# Design review: a minibinder for an Eikenella Cro/CI family transcriptional regulator

Target sequence: MEKVPLLEYARKNGQYRTAKDLKISQGAVSKAISSGRNIFVYHKNGKLFAEEIRAFPVARHERREVG

Starting binder, 84 residues: DEEEYILIIRIEADEDDDNVNIRVTVYDPQGNPIFYFSVSFKYYDDDDGDGDDDYGYFDDYLDIYEAFERWLQRELRRELRKRR

Structure prediction before any mutation:
Amino acid sequence: MEKVPLLEYARKNGQYRTAKDLKISQGAVSKAISSGRNIFVYHKNGKLFAEEIRAFPVARHERREVG
Amino acid sequence: DEEEYILIIRIEADEDDDNVNIRVTVYDPQGNPIFYFSVSFKYYDDDDGDGDDDYGYFDDYLDIYEAFERWLQRELRRELRKRR
């Protein structure tokens, strides 16, 4: 199982083909790449997967307000 | 003073090309899975030509994911408040 960064996948196949493979618009592919999203593409069990790993910062209200 | 949670967002495009599944797993900073969502929607491969894209046609599931992110932030805050 090999994960390929979306940017690398699009370079090899073209953004239009990448969009078709992922069933999204070409504009979404372009936006994802230009925004620097951490997306990987891979095949598993005959299906195409894309996965994104994001840091999700949550503000911690460190004091439990009595409420 | 912020904690970083990790989202793994999996987008599964079905080969029968009627459905796209988005699976989101949220991990706490220690790597434990705490939250799981999945959504499904139908794929449309062209704009229908009447120009009403703002009425919720999702031909771009990354845009669905942006709308979903605000909802997800809200839900995560609710869950974390419950845990404390």

The site centers on a target strand running from K47 to R60, which pairs with the binder's first strand through backbone hydrogen bonds. The binder's helix lies against target R54, F56 and V58, while its loops reach target K23, I24 and R37.

All structures and binding effects described here are computed, not measured. Each variant is made from the current lead, initially the starting binder, and compared with it.

## 1. D60E and L80K

Binder loop residue D60 rests against target A28, and helix residue L80 against target V58. Computed binding is essentially unchanged, so the starting binder remains the current lead. The glutamate finds no steady partner and the lysine only grazes target V58 and R60. Contacts gained elsewhere, including binder F58 with target I24, may compensate.

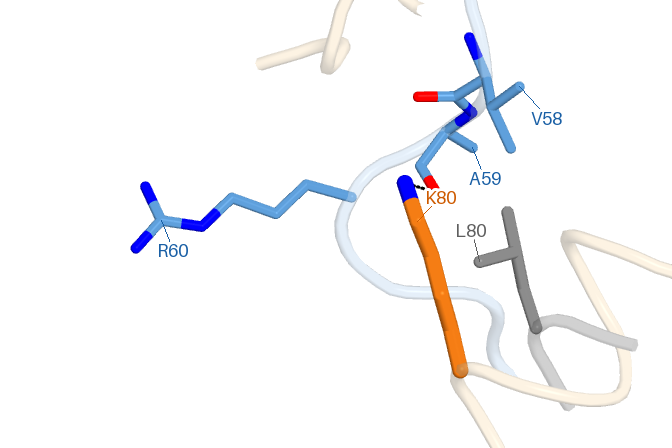
L80K near target V58, A59 and R60, with the old binder laid onto the new pose, the old side chain gray, the new one orange and target residues blue. Each close-up shows one of several predicted models, with close polar atoms joined by dashes; the text goes by what most predictions agree on, which may be fewer bonds.

## 2. L7F and A13T

In the binder's first strand, L7 touches target F56 and A13 touches target K23. The variant is predicted to bind about equally well and is set aside. Phenylalanine keeps the leucine's contacts, suggesting room for a larger hydrophobic group. Threonine trades the contact with target K23 for a hydrogen bond to the backbone of target L48.

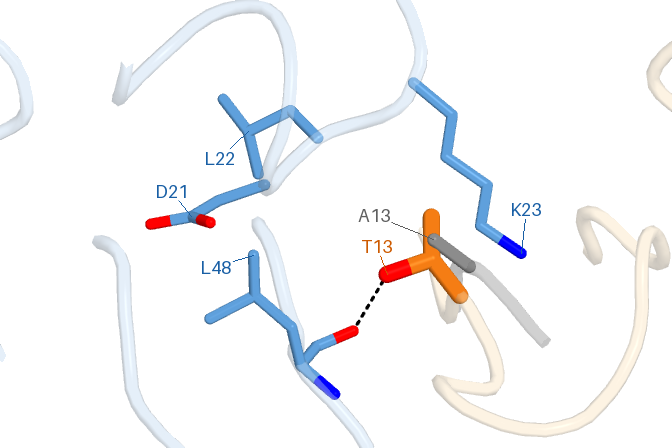
A13T beside target D21, L22, K23 and L48.

## 3. L62E and Y65W

Binder L62, in a loop, and Y65, in the helix, both contact target R37; the tyrosine also hydrogen-bonds to target E52 and R54. Computed binding holds level, and the current lead stays. The glutamate lies against target K31, while tryptophan retains only target R37. The tyrosine's hydrogen bonds therefore seem dispensable, at least in this pairing.

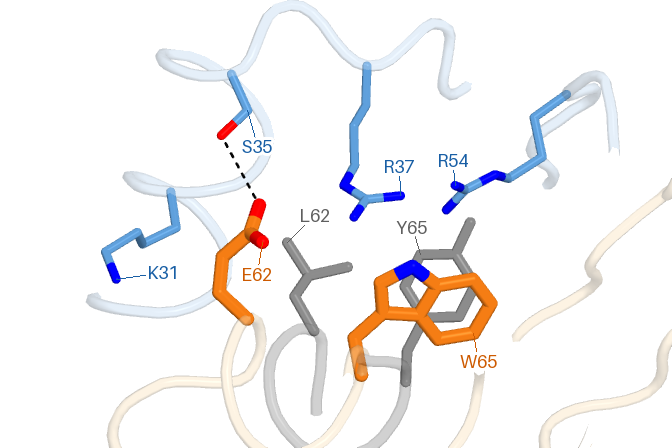
L62E and Y65W with target K31, S35, R37 and R54, the old binder laid onto the new pose.

## 4. E2N and A13I

At opposite ends of the binder's first strand, E2 brushes target V58 through R60 and A13 meets target K23 and the L48 backbone. Computed binding goes up, and this becomes the current lead. Isoleucine keeps the backbone bond and nestles against target L22, K23 and L48, whereas asparagine remains peripheral. Better hydrophobic filling beside the target leucines is the likely reason, although neither mutation is tested alone.

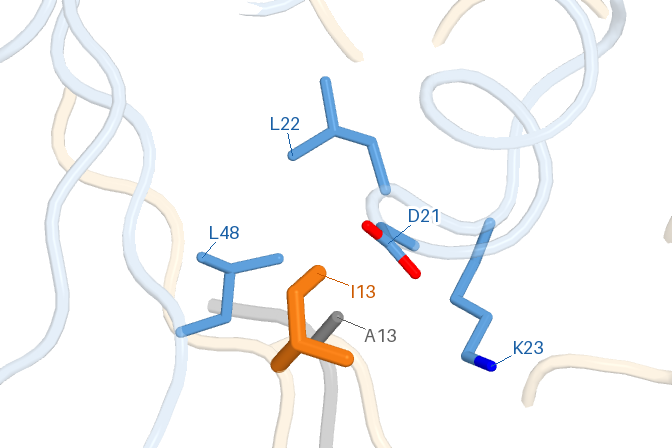
A13I among target D21, L22, K23 and L48.

## 5. I13Q and E66Q

Binder I13 occupies that leucine patch, and helix residue E66 forms a salt bridge with target R54. This variant is predicted to bind worse and is dropped. Binder Q13 only skims target K23, losing the backbone bond to target L48, and binder Q66 has no steady contact. A polar amide probably suits the patch poorly, but the lost salt bridge may also matter.

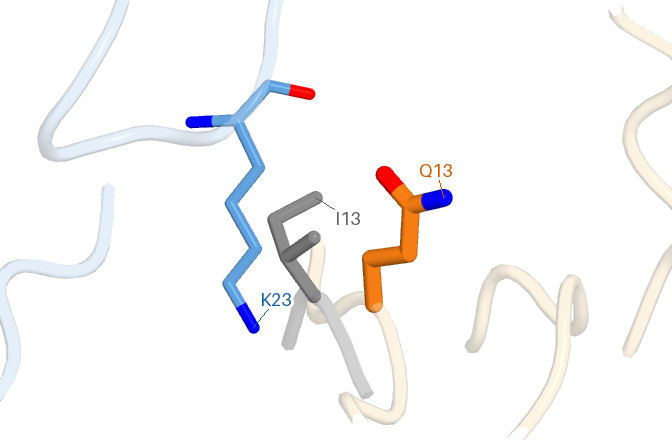
I13Q near target K23, with the old binder laid onto the new pose.

## 6. E4Q and L7V

On the binder's first strand, E4 lightly touches target A55 through P57, while L7 sits against target R54 and F56. Predicted binding hardly moves, and neither mutation is kept. Glutamine stays marginal. Valine still reaches target F56 and preserves the backbone bond to target R54, so a smaller hydrophobic side chain appears sufficient.

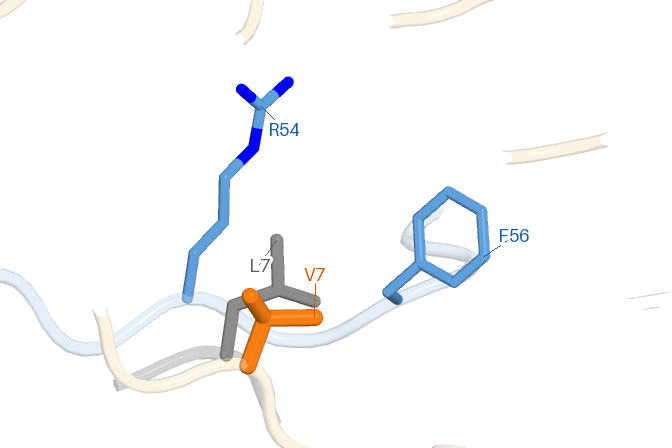
L7V beside target R54 and F56.

## 7. I8A and D52E

Binder strand residue I8 leans on target E51; binder loop residue D52 has no lasting target contact. Computed binding is about the same, leaving the current lead in place. Alanine only grazes target E52 and I53, and the new glutamate stays free. The isoleucine's contact may contribute little, or be offset by a hydrogen bond gained between binder Y65 and target R54.

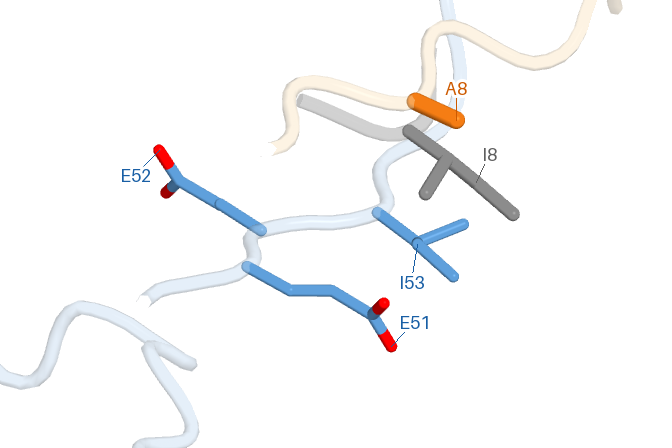
I8A near target E51, E52 and I53.

## 8. L7E and D53E

Binder L7 lies against target R54 and F56, while binder loop residue D53 has no steady partner on the target. Computed binding goes down sharply, and the variant is discarded. It cannot be placed reliably on the target, so its contacts are unknown. Since phenylalanine and valine are tolerated at binder position 7, a charge beside the target's aromatic ring is a plausible cause, though D53E may contribute.

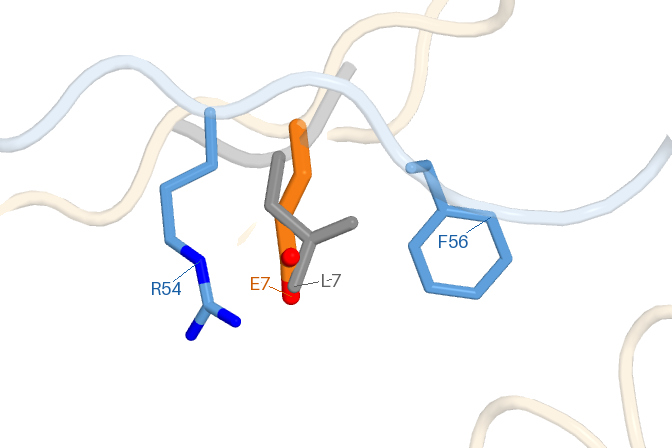
L7E with target R54 and F56.

## 9. Y5F and I9L

In the binder's first strand, Y5 contacts target F56 and V58, and I9 pairs with the backbone of target E52. The variant is predicted to bind better and becomes the current lead. Both positions keep their backbone bonds, and the phenylalanine ring rests on target V58. Binder I8 gains contact with target I53, and binder L80 with target V58. The interface may settle more snugly, but the contacts single out neither mutation.

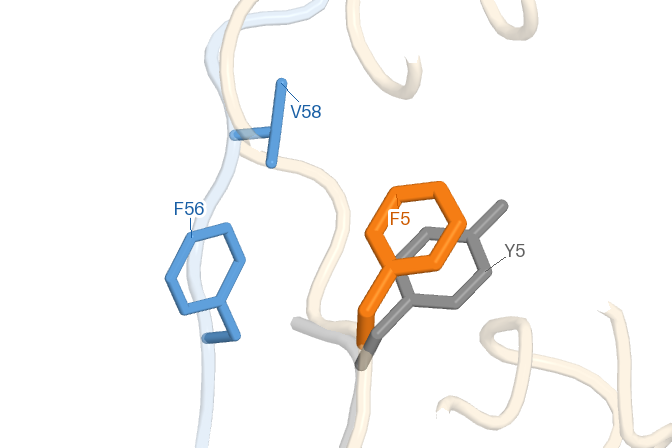
Y5F beside target F56 and V58.

## 10. I11D and L62M

Binder strand residue I11 covers target A50 and bonds to its backbone. Binder L62 touches target I24 and I39 and makes a backbone hydrogen bond to target R37. Predicted binding is far worse, so the current lead stands. No dependable bound arrangement emerges. Aspartate is the likelier culprit, being a poor strand former and costly to bury, but the methionine's effect is not separated.

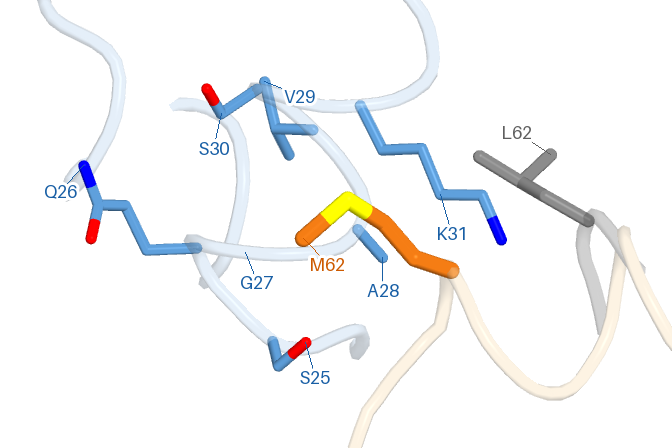
L62M near target S25 through K31, with the variant laid onto the earlier design's pose.

## 11. I11A and D47Y

Binder I11 sits on target A50, whereas binder loop residue D47 makes no steady target contact. Computed binding goes up, and both mutations are carried forward. Alanine keeps only the backbone bond, and tyrosine finds no partner. Binder R10 and I13 now touch target F49, although salt bridges to target K23 and K47 disappear. A smaller neutral side chain may let the strands fit more closely; an indirect effect of D47Y is also possible.

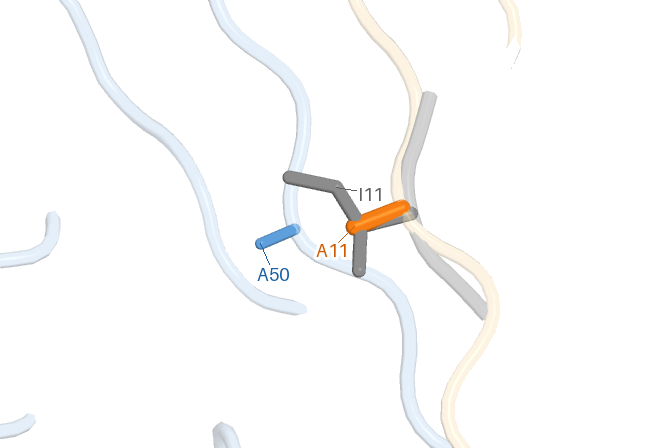
I11A opposite target A50.

## 12. Y55E and W71D

Neither binder Y55, in a loop, nor W71, in the helix, steadily touches the target. The computation shows no real change in binding, and the mutations are left behind. Both new acidic residues also lack steady contacts, which probably explains the indifference.

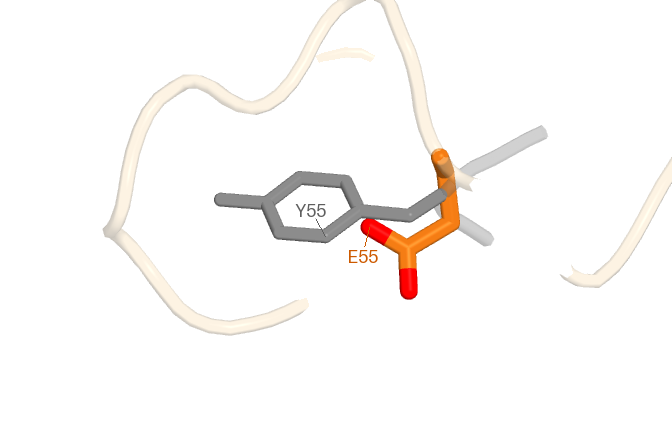
Y55E, with no target residue close enough to draw.

## 13. D1S and G51D

Binder D1, at the tip of the first strand, brushes target R60 and H61; binder loop residue G51 has no steady contact. This variant is predicted to bind better and takes over as the current lead. Serine forms a backbone bond with target R60, binder R77 gains contact with target V58, and the new aspartate stays free. Longer strand pairing is a plausible explanation, though G51D could share the credit.

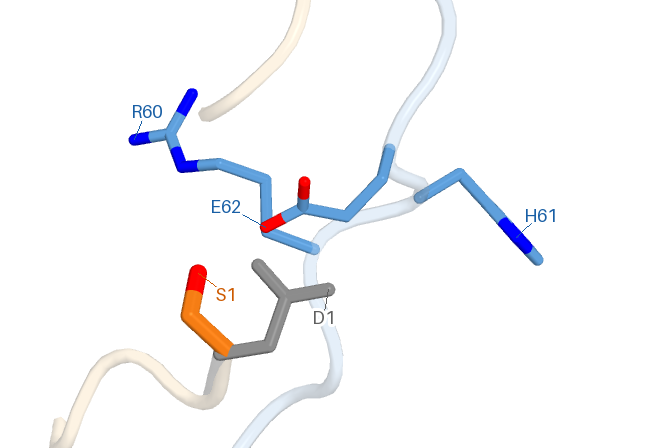
D1S beside target R60, H61 and E62.

## 14. D53E and E69I

Binder loop residue D53 lacks a steady target contact, and helix residue E69 lies against target F56. Computed binding goes down steeply, and neither mutation is retained. Isoleucine contacts target R54 instead, the new glutamate remains free, and the binder's N-terminal residues lose contacts with target V58 and R60. The helix change may disturb that end of the interface. However, D53E also appears in variant 8, so it cannot be assumed harmless.

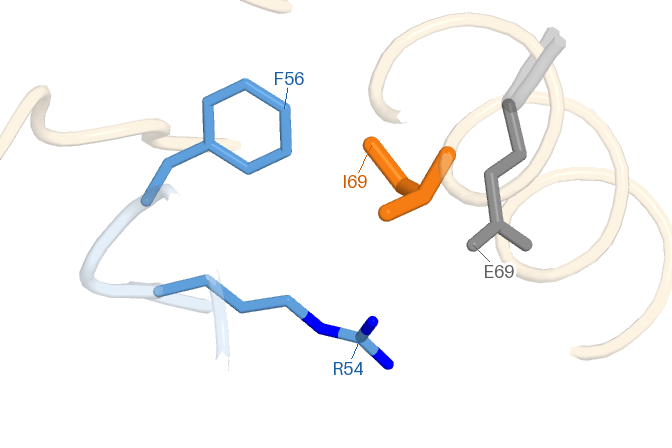
E69I with target R54 and F56.

## 15. I6V and L76Y

Binder strand residue I6 skims target I53 through A55, while helix residue L76 spans target F56 and V58. The variant is predicted to bind much worse, and the current lead stays. Valine remains marginal, tyrosine keeps only target V58, and binder S1 loses its backbone bond to target R60. The bulkier ring may pry this end apart, although I6V is not ruled out.

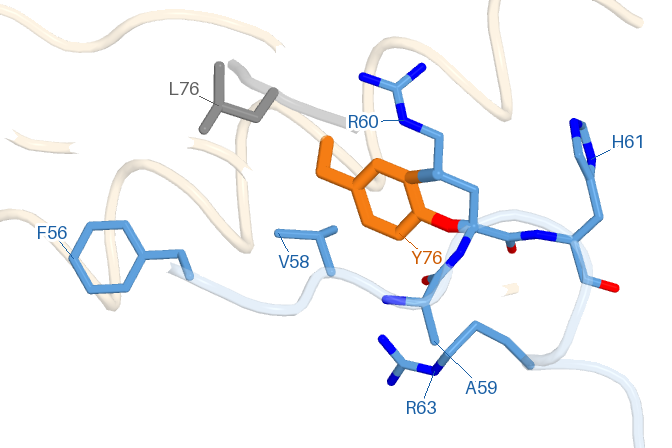
L76Y near target F56, V58, A59 and R60.

## 16. R10L and Y43F

Binder strand residue R10 rests on target F49, and loop residue Y43 on target K23. Computed binding goes down, so the variant is not adopted. Both replacements keep those contacts, and leucine adds target E51, while binder I13 loses target F49. These small shifts do not clearly explain the decline.

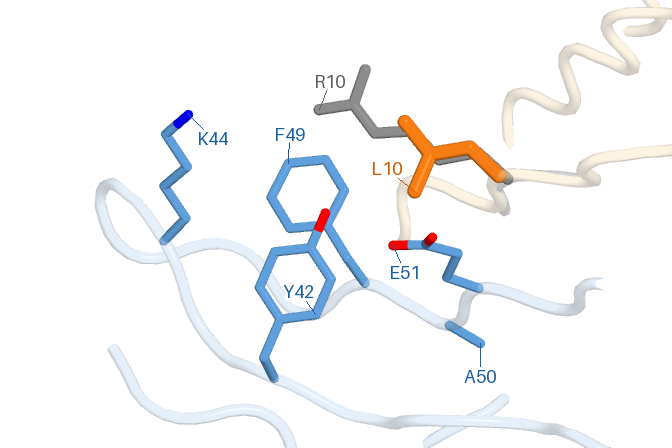
R10L with target Y42, K44, F49, A50 and E51.

## The resulting design

The best design is variant 13: SNEEFILILRAEIDEDDDNVNIRVTVYDPQGNPIFYFSVSFKYYDDYDGDDDDDYGYFDDYLDIYEAFERWLQRELRRELRKRR

It carries D1S, E2N, Y5F, I9L, I11A, A13I, D47Y and G51D. It is predicted to bind far better than the starting binder, with a confidently modelled interface.

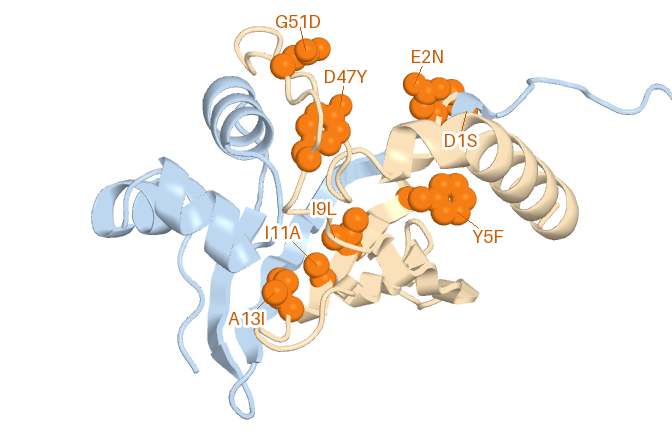
The whole final complex, with the target pale blue, the binder pale orange and side chains that differ from the start as orange spheres.

## What this target wants

The predictions favor a binder strand that pairs with the target backbone from L48 to R60, through the odd-numbered binder positions 1 to 13. At binder position 13 they favor isoleucine, against target L22 and L48, over alanine or a polar residue. Binder position 11 suits a small neutral side chain, and position 7 accepts hydrophobic ones from valine to phenylalanine. Target F56 and V58 appear to want close nonpolar cover, supplied by binder F5, L7 and L76. Binder positions 8, 60, 65 and 80 seem more forgiving.

The predictions argue against acidic residues at binder positions 7 and 11, glutamine at 13, isoleucine at 69 and tyrosine at 76. D53E and the combination of R10L with Y43F also deserve caution. Because every mutation is tested alongside another, each single-position preference remains an inference.